Notes on an antibody Fv against an IS110 family transposase

The most distinctive residue of this site is a glutamate partway along a helix, an acid among mostly small and greasy neighbors, and the starting antibody reached it with basic side chains from both of its chains. The target is an IS110 family transposase from Actinomycetes, possibly one domain of it. The binder is an Fv, a VH paired with a VL, and residues are numbered sequentially along each chain. Structures and effects alike are computed: every effect reported here rests on how a structure prediction model scored the interface, and nothing was measured.

Target sequence: MSMLAELVEVVIGVGTHKHTHTAAVLDARTGAVQDRATVDADPDGYAQLLSLAERRSGLRAWAIEGTGGYGAGLARHLADAGELVVELDRPRRPARRSP

Starting design: VH: EVQLQESGPSLVKPSQTLSLTCSVTGDYIIARRWSWIRKFPGNKLEYMGYIDFFGKTSYHPSLKSRISITRDTSKNQYYLQLNSVTTEDTATYYCASERGQVWGAGTTVTVSS VL: DIVLTQSPATLSVTPGDSVSLSCRASQSVEKNLHWYQQKSHESPRLLIKYASYRNSGIPSRFSGSGSGTDFTLSINSVETEDFGMYFCQQRYRGTTTFGGGTKLEIK

Predicted complex (target, then binder):
């Protein structure tokens, strides 16, 4: 496990939609939801999410749904802000589900 | 609390390489994006570039041919190297955290024969 | 390059006055405009982020507004510790530039 991953204290999971984004602030160790917010999918909304995240100390990582789709604007905004943006890990499909 | 301190020579000759160190305390260097900014005589600020969580860099286009930003995670330091300096590179050099939340005190470098 | 033009270059005021500082971008930066203060012999201090959000610990007499290309920093009832240089900065689409600064000085 990389030293960077061990240092992450907060994960911000973002579900993205055409007009809104919904964020959940998670404790990285336990997965407990510490906060939630829904914002417009626009520059004001991106700034609001970043302000929410900045209320917490420690290293945070953003796990954003659809960074090539509805989440692309947010991902670019966060990258410009110097935020750590990562893809969500997906469970591997069990082999028995293959054709 | 995060603190940054610049160190390096105060005088560099034209055509030489300017090398500066930023020492970071109060956080791990891999846990943030870190930048170099300089202030010229006359109070003009120039963003020089950054190094990110993965050691990847981005540089101001006007400096790209002669700038290098690197880090040493074991020493918790990151570095500026500016090649082929001229008197136009005389400035106060700052290291800073991403988004400008924390700045070093600055170190003045004069490029002169 | 996105050029940020700050005006006026110098503002001379008496403590208690209210002032506005202008920053104009050569192309839209949306809300990606930030304001810094730098006093003599000090490092820059972040005041306002994303056009209108005060940084932690910044007094409420500082406020920011604007979007696109035109931005304003307002100081309601200037205090003696407010004198110094003010810079705008954009961080937009992989570029970062600063304005030329406005000097706020005592009349």
């Amino acid at each position: 496990m990389s030293m960077l991953a061990e240092l992450v204290e907060v994960v911000i999971g973002v579900g993205t939609h055409k007009h809104t984004h919904t964020a959940a602030v998670l404790d990285a160790r336990t997965g407990a939801v510490q906060d939630r917010a829904t914002v417009d999918a626009d520059p004001d909304g991106y700034a609001q999410l970043l302000s929410l995240a900045e209320r917490r100390s420690g290293l945070r990582a953003w796990a954003i749904e659809g960074t090539g789709g509805y989440g692309a604007g947010l991902a670019r905004h966060l990258a410009d802000a110097g935020e750590l943006v990562v893809e969500l890990d997906r469970p591997r499909r069990p082999a028995r589900r293959s054709p | 609390e995060v603190q940054l301190q610049e160190s390096g020579p105060s005088l560099v000759k034209p055509s030489q390489t300017l090398s500066l160190t930023c020492s970071v305390t109060g956080d791990y260097i891999i846990a943030r994006r870190w930048s170099w900014i300089r202030k010229f005589p006359g109070n003009k600020l120039e963003y020089m570039g950054y190094i990110d969580f993965f050691g990847k860099t981005s540089y101001h286009p006007s400096l790209k041919s002669r700038i290098s930003i690197t880090r040493d995670t074991s020493k918790n330091q990151y570095y500026l190297q500016l090649n082929s300096v001229t008197t136009e590179d005389t400035a106060t050099y700052y290291c800073a955290s991403e988004r400008g939340q924390v700045w070093g005190a600055g170190t003045t470098v004069t490029v002169s024969s | 390059d996105i050029v940020l033009t700050q005006s006026p270059a110098t503002l001379s005021v008496t403590p208690g006055d209210s002032v506005s500082l202008s920053c104009r971008a050569s192309q839209s930066v949306e809300k990606n405009l930030h304001w810094y203060q730098q006093k003599s012999h000090e490092s820059p201090r972040l005041l306002i982020k994303y056009a209108s959000y005060r940084n932690s610990g910044i007094p409420s007499r500082f406020s920011g507004s604007g979007s696109g290309t035109d931005f304003t920093l307002s100081i309601n009832s200037v205090e003696t510790e407010d004198f110094g240089m003010y810079f705008c900065q954009q961080r937009y689409r992989g570029t970062t530039t600063f304005g030329g600064g406005t000097k706020l000085e005592i009349k």

The glutamate is target E54. In the starting model, VH R99 paired with it and with target E83, while VL K49 reached E54 from the other side. Around this charged spot the target was largely nonpolar. VH Y28, I30, F53 and F54 covered M3, L4, L7, L59 and L84, and VL Y50 and Y53 lay on the helix at A47. Basic residues R60 and R76 stood nearby, and the exposed backbone around D80 offered hydrogen bonds. Each candidate below changed one or two residues of the running best, which at first was the starting design.

The first candidate was VH A31G + R99Y. A31, in CDR-H1, lay against target L59; R99, in CDR-H3, made the salt bridges to E54 and E83, with R60 close by. The pair is predicted to bind far worse, so the starting design remained the running best. The model placed neither new residue reliably, so the contacts cannot say which mutation did the harm.

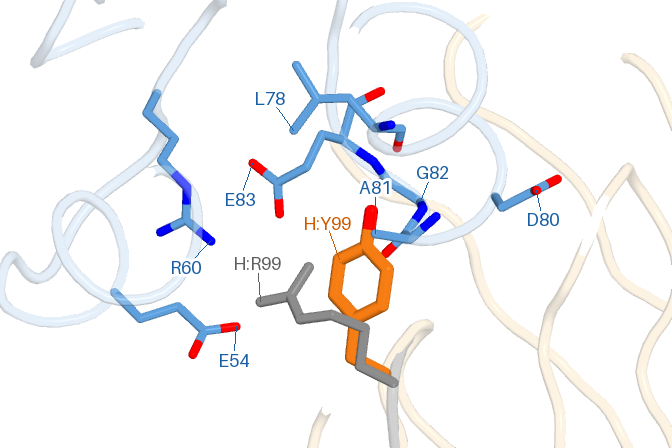
VH R99Y laid onto the earlier design's pose, with the old side chain gray, the new one orange and target residues E54, R60, L78, D80, A81, G82 and E83 blue. In every panel, a dashed line is a polar contact in that particular model; the discussion ignores those that don't recur across predictions.

Next came VL K31I, in CDR-L1, where the lysine formed a salt bridge with target D44. The mutation is predicted to bind better, and it was carried forward. I31 gave up the charge pairing and settled against P43 and D44. A likely reason is that a greasy side chain suits the nonpolar proline better than a charged one does.

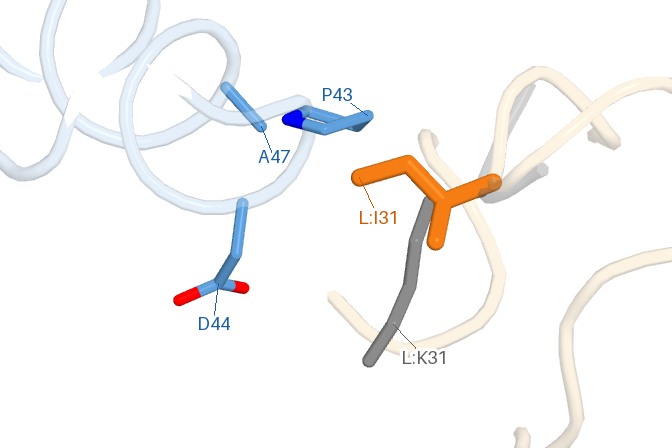
VL K31I beside target residues P43, D44 and A47.

VH Y28L + R99H changed two loops. Y28, in CDR-H1, covered target M3 and L7; R99 still held E54 and E83 and also hydrogen-bonded to the backbone of A81. The calculation expected essentially no change in affinity, and the running best stayed as it was. L28 kept L7 but not M3, while H99 only grazed A81 and G82. Losing the arginine's salt bridges therefore carried no visible net cost here, though one mutation may have masked the other.

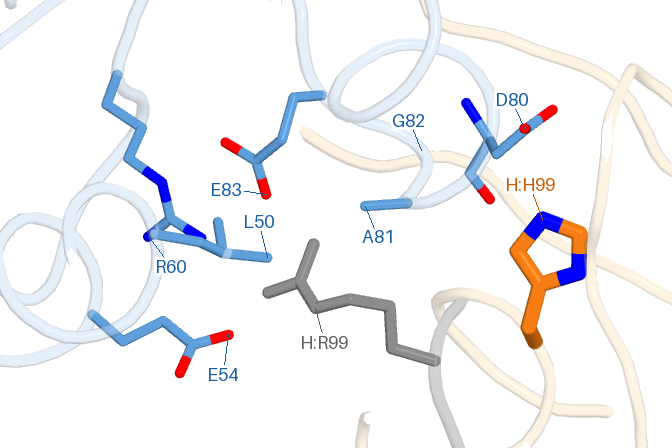
VH R99H beside target residues L50, E54, R60, D80, A81, G82 and E83.

VH F53L tested the center of CDR-H2, where the phenylalanine touched five target residues: L4, L59, G82, E83 and L84. This single mutation is strongly disfavored by the calculation and was dropped. L53 had no reliable placement, so its new contacts are unknown. The loss of the broad aromatic ring is a plausible cause, since leucine is also greasy but smaller and not flat.

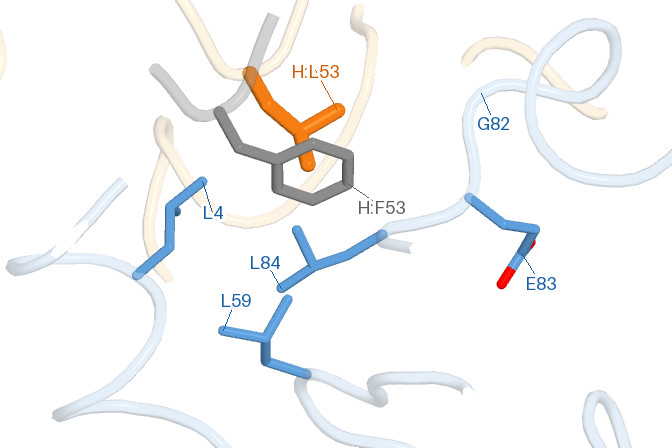
VH F53L beside target residues L4, L59, G82, E83 and L84.

VH I30L + VL Y53N paired a change of shape with a change of polarity. VH I30, in CDR-H1, sat among target M3, L4 and L7; VL Y53, in CDR-L2, lay on A47. Together they are expected to hurt binding badly, and the running best was kept. L30 held only M3, N53 merely skimmed A47 and S51, and VH R33 lost a hydrogen bond to the backbone of D80. Thinner nonpolar cover may explain the drop, but the two mutations cannot be separated.

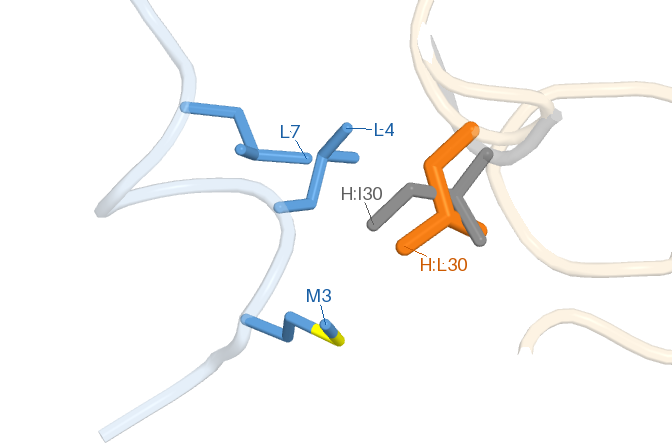
VH I30L beside target residues M3, L4 and L7.

VH Q101M + VL Y53R returned to that CDR-L2 position with a different side chain. VH Q101, in CDR-H3, only brushed target E54, and VL Y53 still lay on A47. The pair ranks better, and both mutations entered the running best. M101 made no lasting contact, while R53 covered A47 and Q48. Elsewhere, VH R99 let go of E54 and the A81 backbone, turning to the backbone of G58 and the side chain of R60, and VL R91 gained a hydrogen bond to the backbone of D80. The longer reach of R53 may have helped, but no candidate tested it without Q101M.

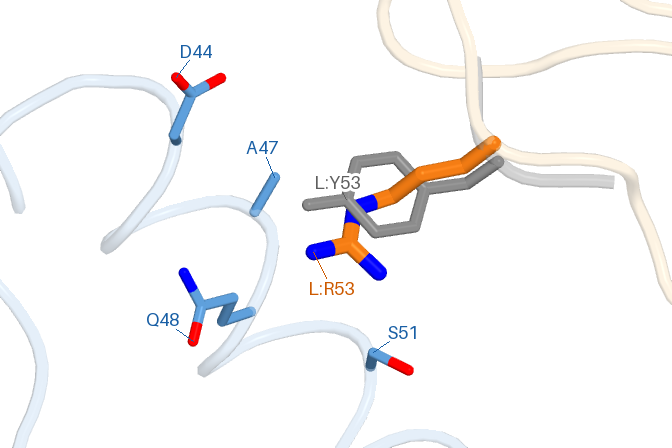
VL Y53R beside target residues D44, A47, Q48 and S51.

VH R33W replaced a CDR-H1 arginine that hydrogen-bonded to the backbone of target A79 and rested on G82. It is expected to reduce affinity greatly, and it was not kept. W33 still lay on G82 but lost the bond to A79, and VL R91 lost one to the backbone of A81. The likely reason is that a bulky, uncharged ring could not replace the arginine's polar contact.

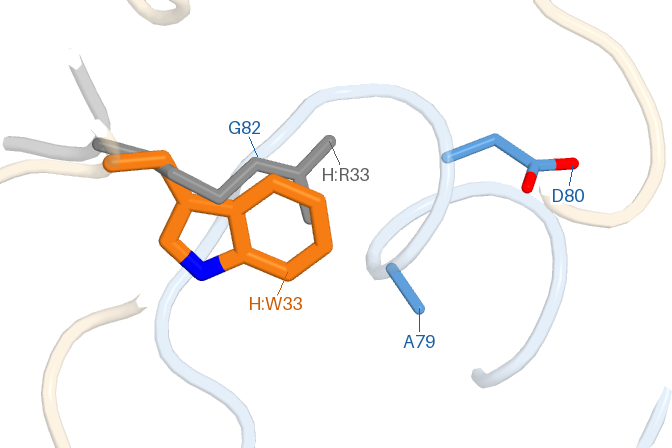
VH R33W beside target residues A79, D80 and G82.

VL I31V trimmed a single carbon from the side chain resting on target P43. The shorter residue ranks worse, and I31 stayed. V31 made no steady contact with the target, and neighboring VL Y50 and R53 lost their hold on A47 and Q48 respectively. Valine is just as nonpolar, so its smaller size is the probable problem.

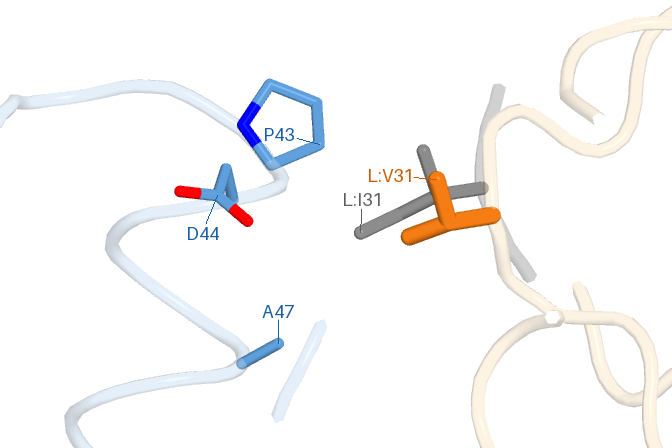
VL I31V beside target residues P43, D44 and A47.

VL N32S altered the next residue in CDR-L1, where the asparagine only brushed target H77. The mutation is favored by the calculation and joined the running best. S32 brushed H77 in much the same way, so the listed contacts do not explain the gain.

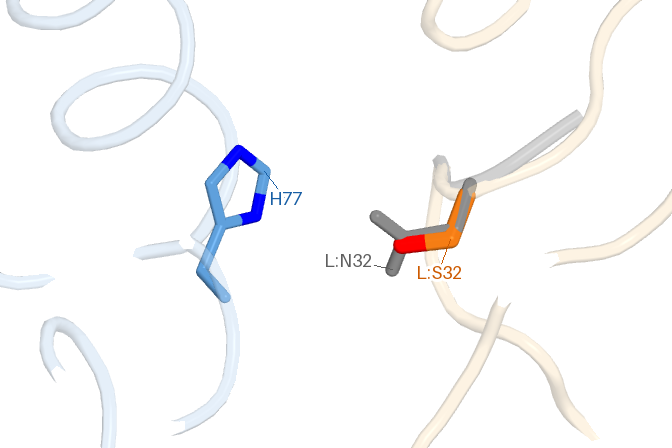
VL N32S beside target residue H77.

VH A31L + VL R93M combined a larger nonpolar residue in CDR-H1 with the removal of a charge in CDR-L3. VH A31 lay on target L59; VL R93 sat close to the like-charged R76 and used its own backbone to hydrogen-bond to D80. The pair is predicted to bind far worse and was set aside. Yet L31 touched both L7 and L59, M93 rested on R76 and kept the backbone bond, and VH R32 gained a hydrogen bond to the backbone of S57. The one listed loss was VH Y28's contact with L7, which hardly accounts for so large a drop.

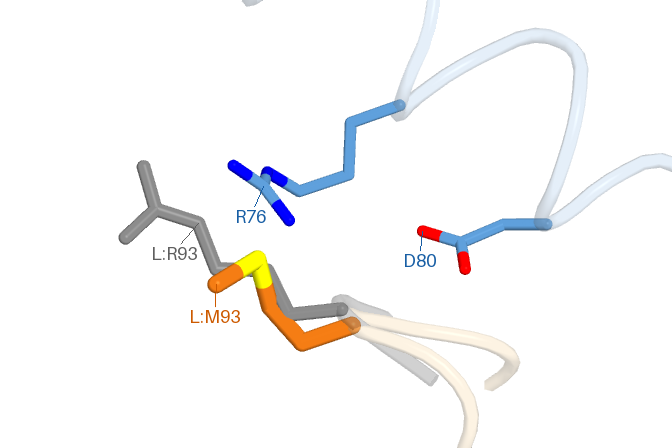
VL R93M beside target residues R76 and D80.

VH Y28V + A31K altered CDR-H1 twice. Y28 rested on target L7 and A31 on L59. A large loss of affinity is expected, and the running best did not change. Neither new residue was placed with confidence. A charged lysine beside L59 and a small valine at L7 both look like poor matches, but the share of each is unknown.

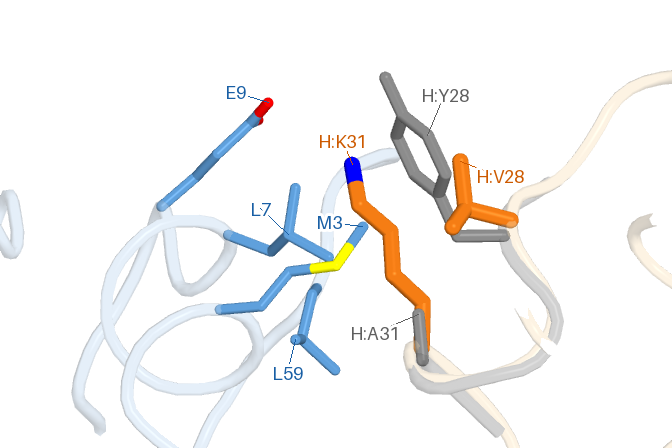
VH A31K and VH Y28V laid onto the earlier design's pose, beside target residues M3, L7, E9 and L59.

VL R91K kept the positive charge in CDR-L3. R91 hydrogen-bonded to the backbone of target D80 and A81 and also lay against A81. The candidate ranks about level with the running best, which was retained. K91 only grazed D80, so those modelled contacts seem to have added little to the prediction.

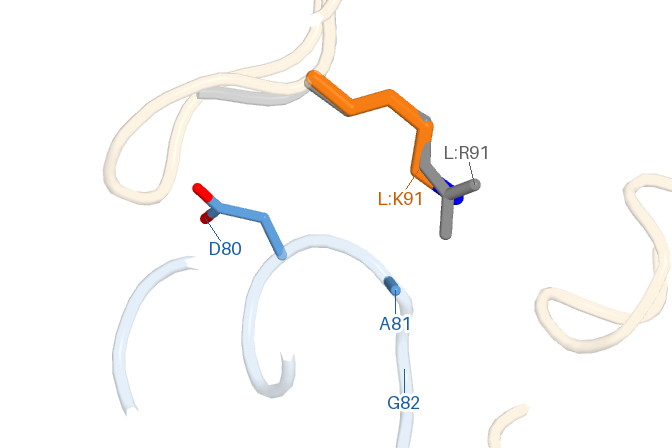
VL R91K beside target residues D80, A81 and G82.

VL I31W put a large aromatic ring where isoleucine met target P43. The mutation is predicted to bind far worse and was rejected. W31 still rested on P43, but VL Y50 lost A47 and VH R99 lost a hydrogen bond to the backbone of R56. Its bulk probably disturbed the neighboring contacts.

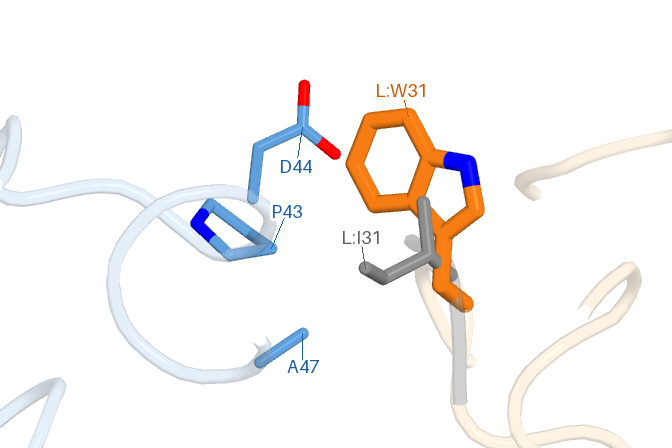
VL I31W beside target residues P43, D44 and A47.

VL I31D placed an acid at the same position, again in place of the contact with target P43. It is heavily disfavored by the calculation, so isoleucine remained. D31 only skimmed P43 and H77, VL E30 let go of P43, and VL R91 lost its bond to the A81 backbone. A negative charge near D44 and against a nonpolar proline is a likely mismatch.

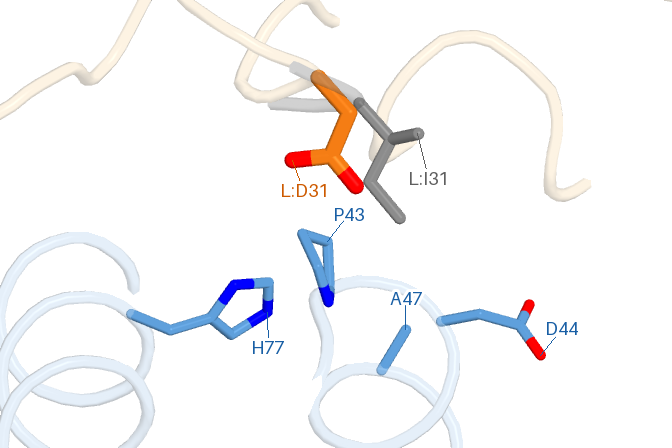
VL I31D beside target residues P43, D44, A47 and H77.

VL I31K + R53Y restored the starting residues at both positions. I31 lay on target P43 and R53 on A47. The pair is expected to hurt binding severely, and the running best was unchanged. K31 regained its salt bridge with D44 and Y53 still covered A47, while VH R99 lost its bond to the R56 backbone. The regained charge pair evidently did not compensate in the prediction.

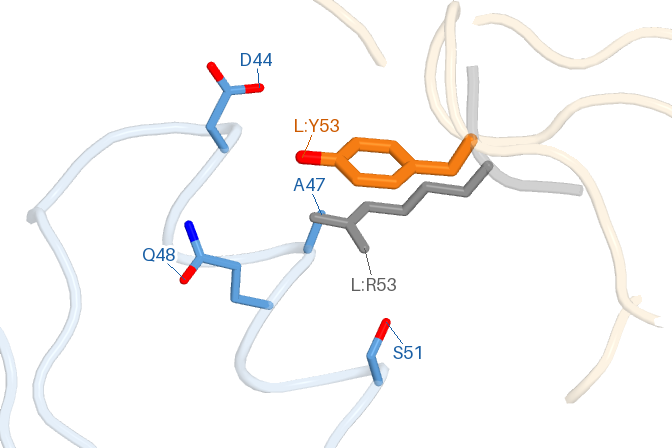
VL R53Y beside target residues D44, A47, Q48 and S51.

VL I31K was then tried alone, with R53 left in place and the isoleucine again starting on target P43. It too ranks far worse, and I31 was kept. K31 paired with D44, and R53 even gained a salt bridge with E54, but VL Y50 lost A47, VL R91 lost the A81 backbone and VH R99 lost that of R56. The inference is that burying a greasy side chain against P43 is worth more here than an added charge pair.

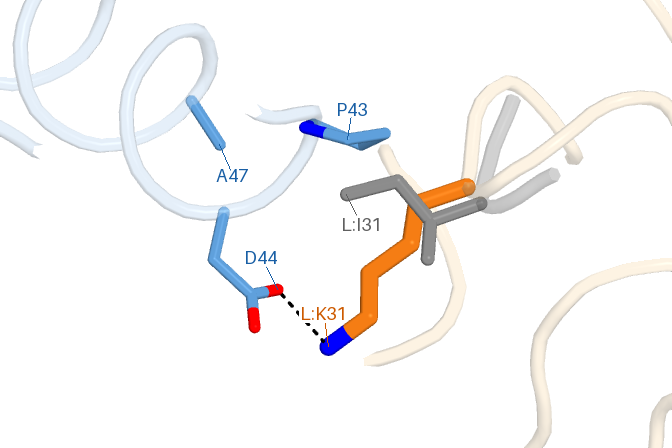
VL I31K beside target residues P43, D44 and A47.

VL Y50Q changed the CDR-L2 tyrosine that spanned target A47, L50 and H77. The mutation is predicted to bind worse and was not adopted. Q50 kept A47 and hydrogen-bonded to H77 but lost L50. A polar, non-aromatic side chain probably covers this patch less well.

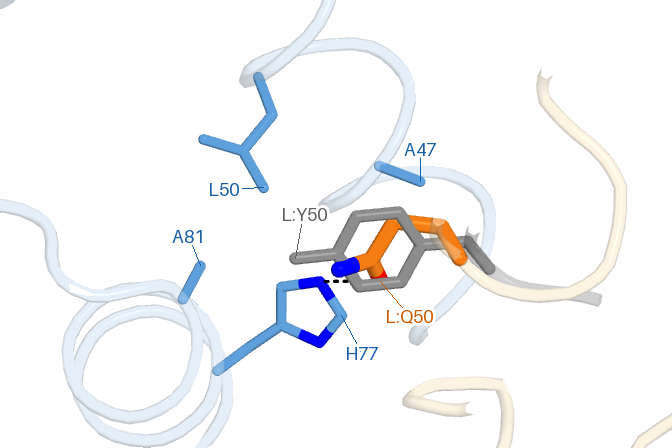
VL Y50Q beside target residues A47, L50, H77 and A81.

VH Y28K + VL E30S changed one CDR-H1 and one CDR-L1 residue. Y28 rested on target L7, and E30 on P43. The pair is expected to reduce affinity, and the running best stood. K28 stayed on L7, while S30 only brushed P43. The shorter serine may have cost some contact, but the mutations were not tested apart.

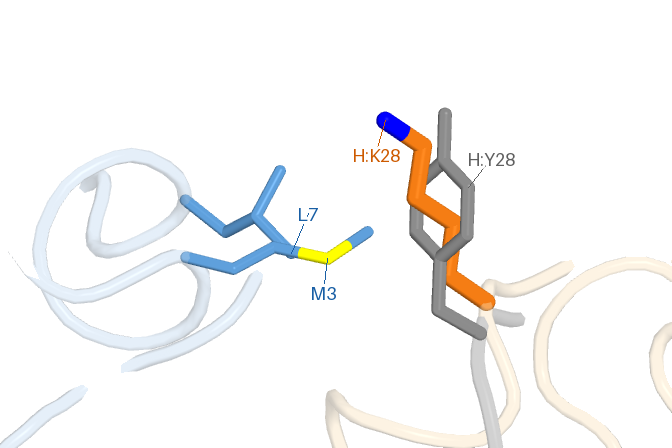
VH Y28K beside target residues M3 and L7.

The best design overall therefore carried VH Q101M with VL K31I, N32S and Y53R, and it is predicted to bind far better than the starting design.

Final design: VH: EVQLQESGPSLVKPSQTLSLTCSVTGDYIIARRWSWIRKFPGNKLEYMGYIDFFGKTSYHPSLKSRISITRDTSKNQYYLQLNSVTTEDTATYYCASERGMVWGAGTTVTVSS VL: DIVLTQSPATLSVTPGDSVSLSCRASQSVEISLHWYQQKSHESPRLLIKYASRRNSGIPSRFSGSGSGTDFTLSINSVETEDFGMYFCQQRYRGTTTFGGGTKLEIK

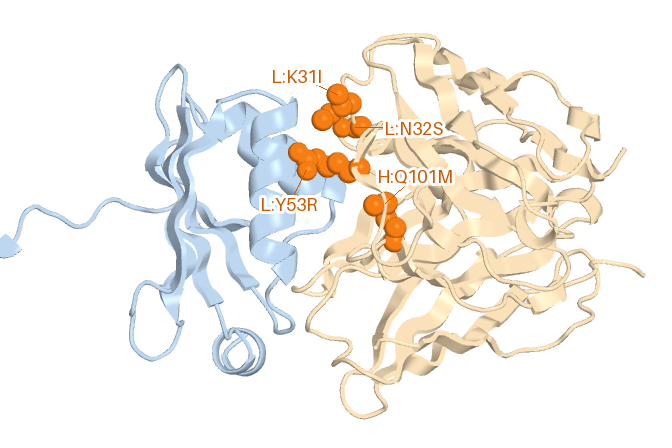
The whole final complex, with the target pale blue, the binder pale orange and the side chains that differ from the start shown as orange spheres.

What does this target want from a binder? The predictions favor a medium-sized, nonpolar side chain at VL 31, facing target P43. Isoleucine outranked valine, tryptophan, aspartate and lysine there, and the salt bridge that lysine made with D44 did not rescue it. They favor phenylalanine at VH 53, over the L4, L59 and L84 patch, and arginine at VH 33, near the A79 backbone and G82. Tyrosine at VL 50 is preferred to glutamine across A47, L50 and H77. Serine at VL 32 is favored over asparagine for reasons the contacts do not show.

Other positions call for more caution. Alanine at VH 31, against L59, is the safe choice, since every candidate that replaced it fell far behind, though always with a second mutation. Arginine at VL 53 did well alongside VH Q101M, so its own contribution is unproven. VH 28 and VH 99 may tolerate some change, as Y28L + R99H held level, but other pairs involving those positions did poorly. VL 91 accepted lysine for arginine without a predicted penalty. The main things to avoid are charge or excess bulk against P43, loss of the aromatic ring at VH 53, and the assumption that a new salt bridge must improve binding.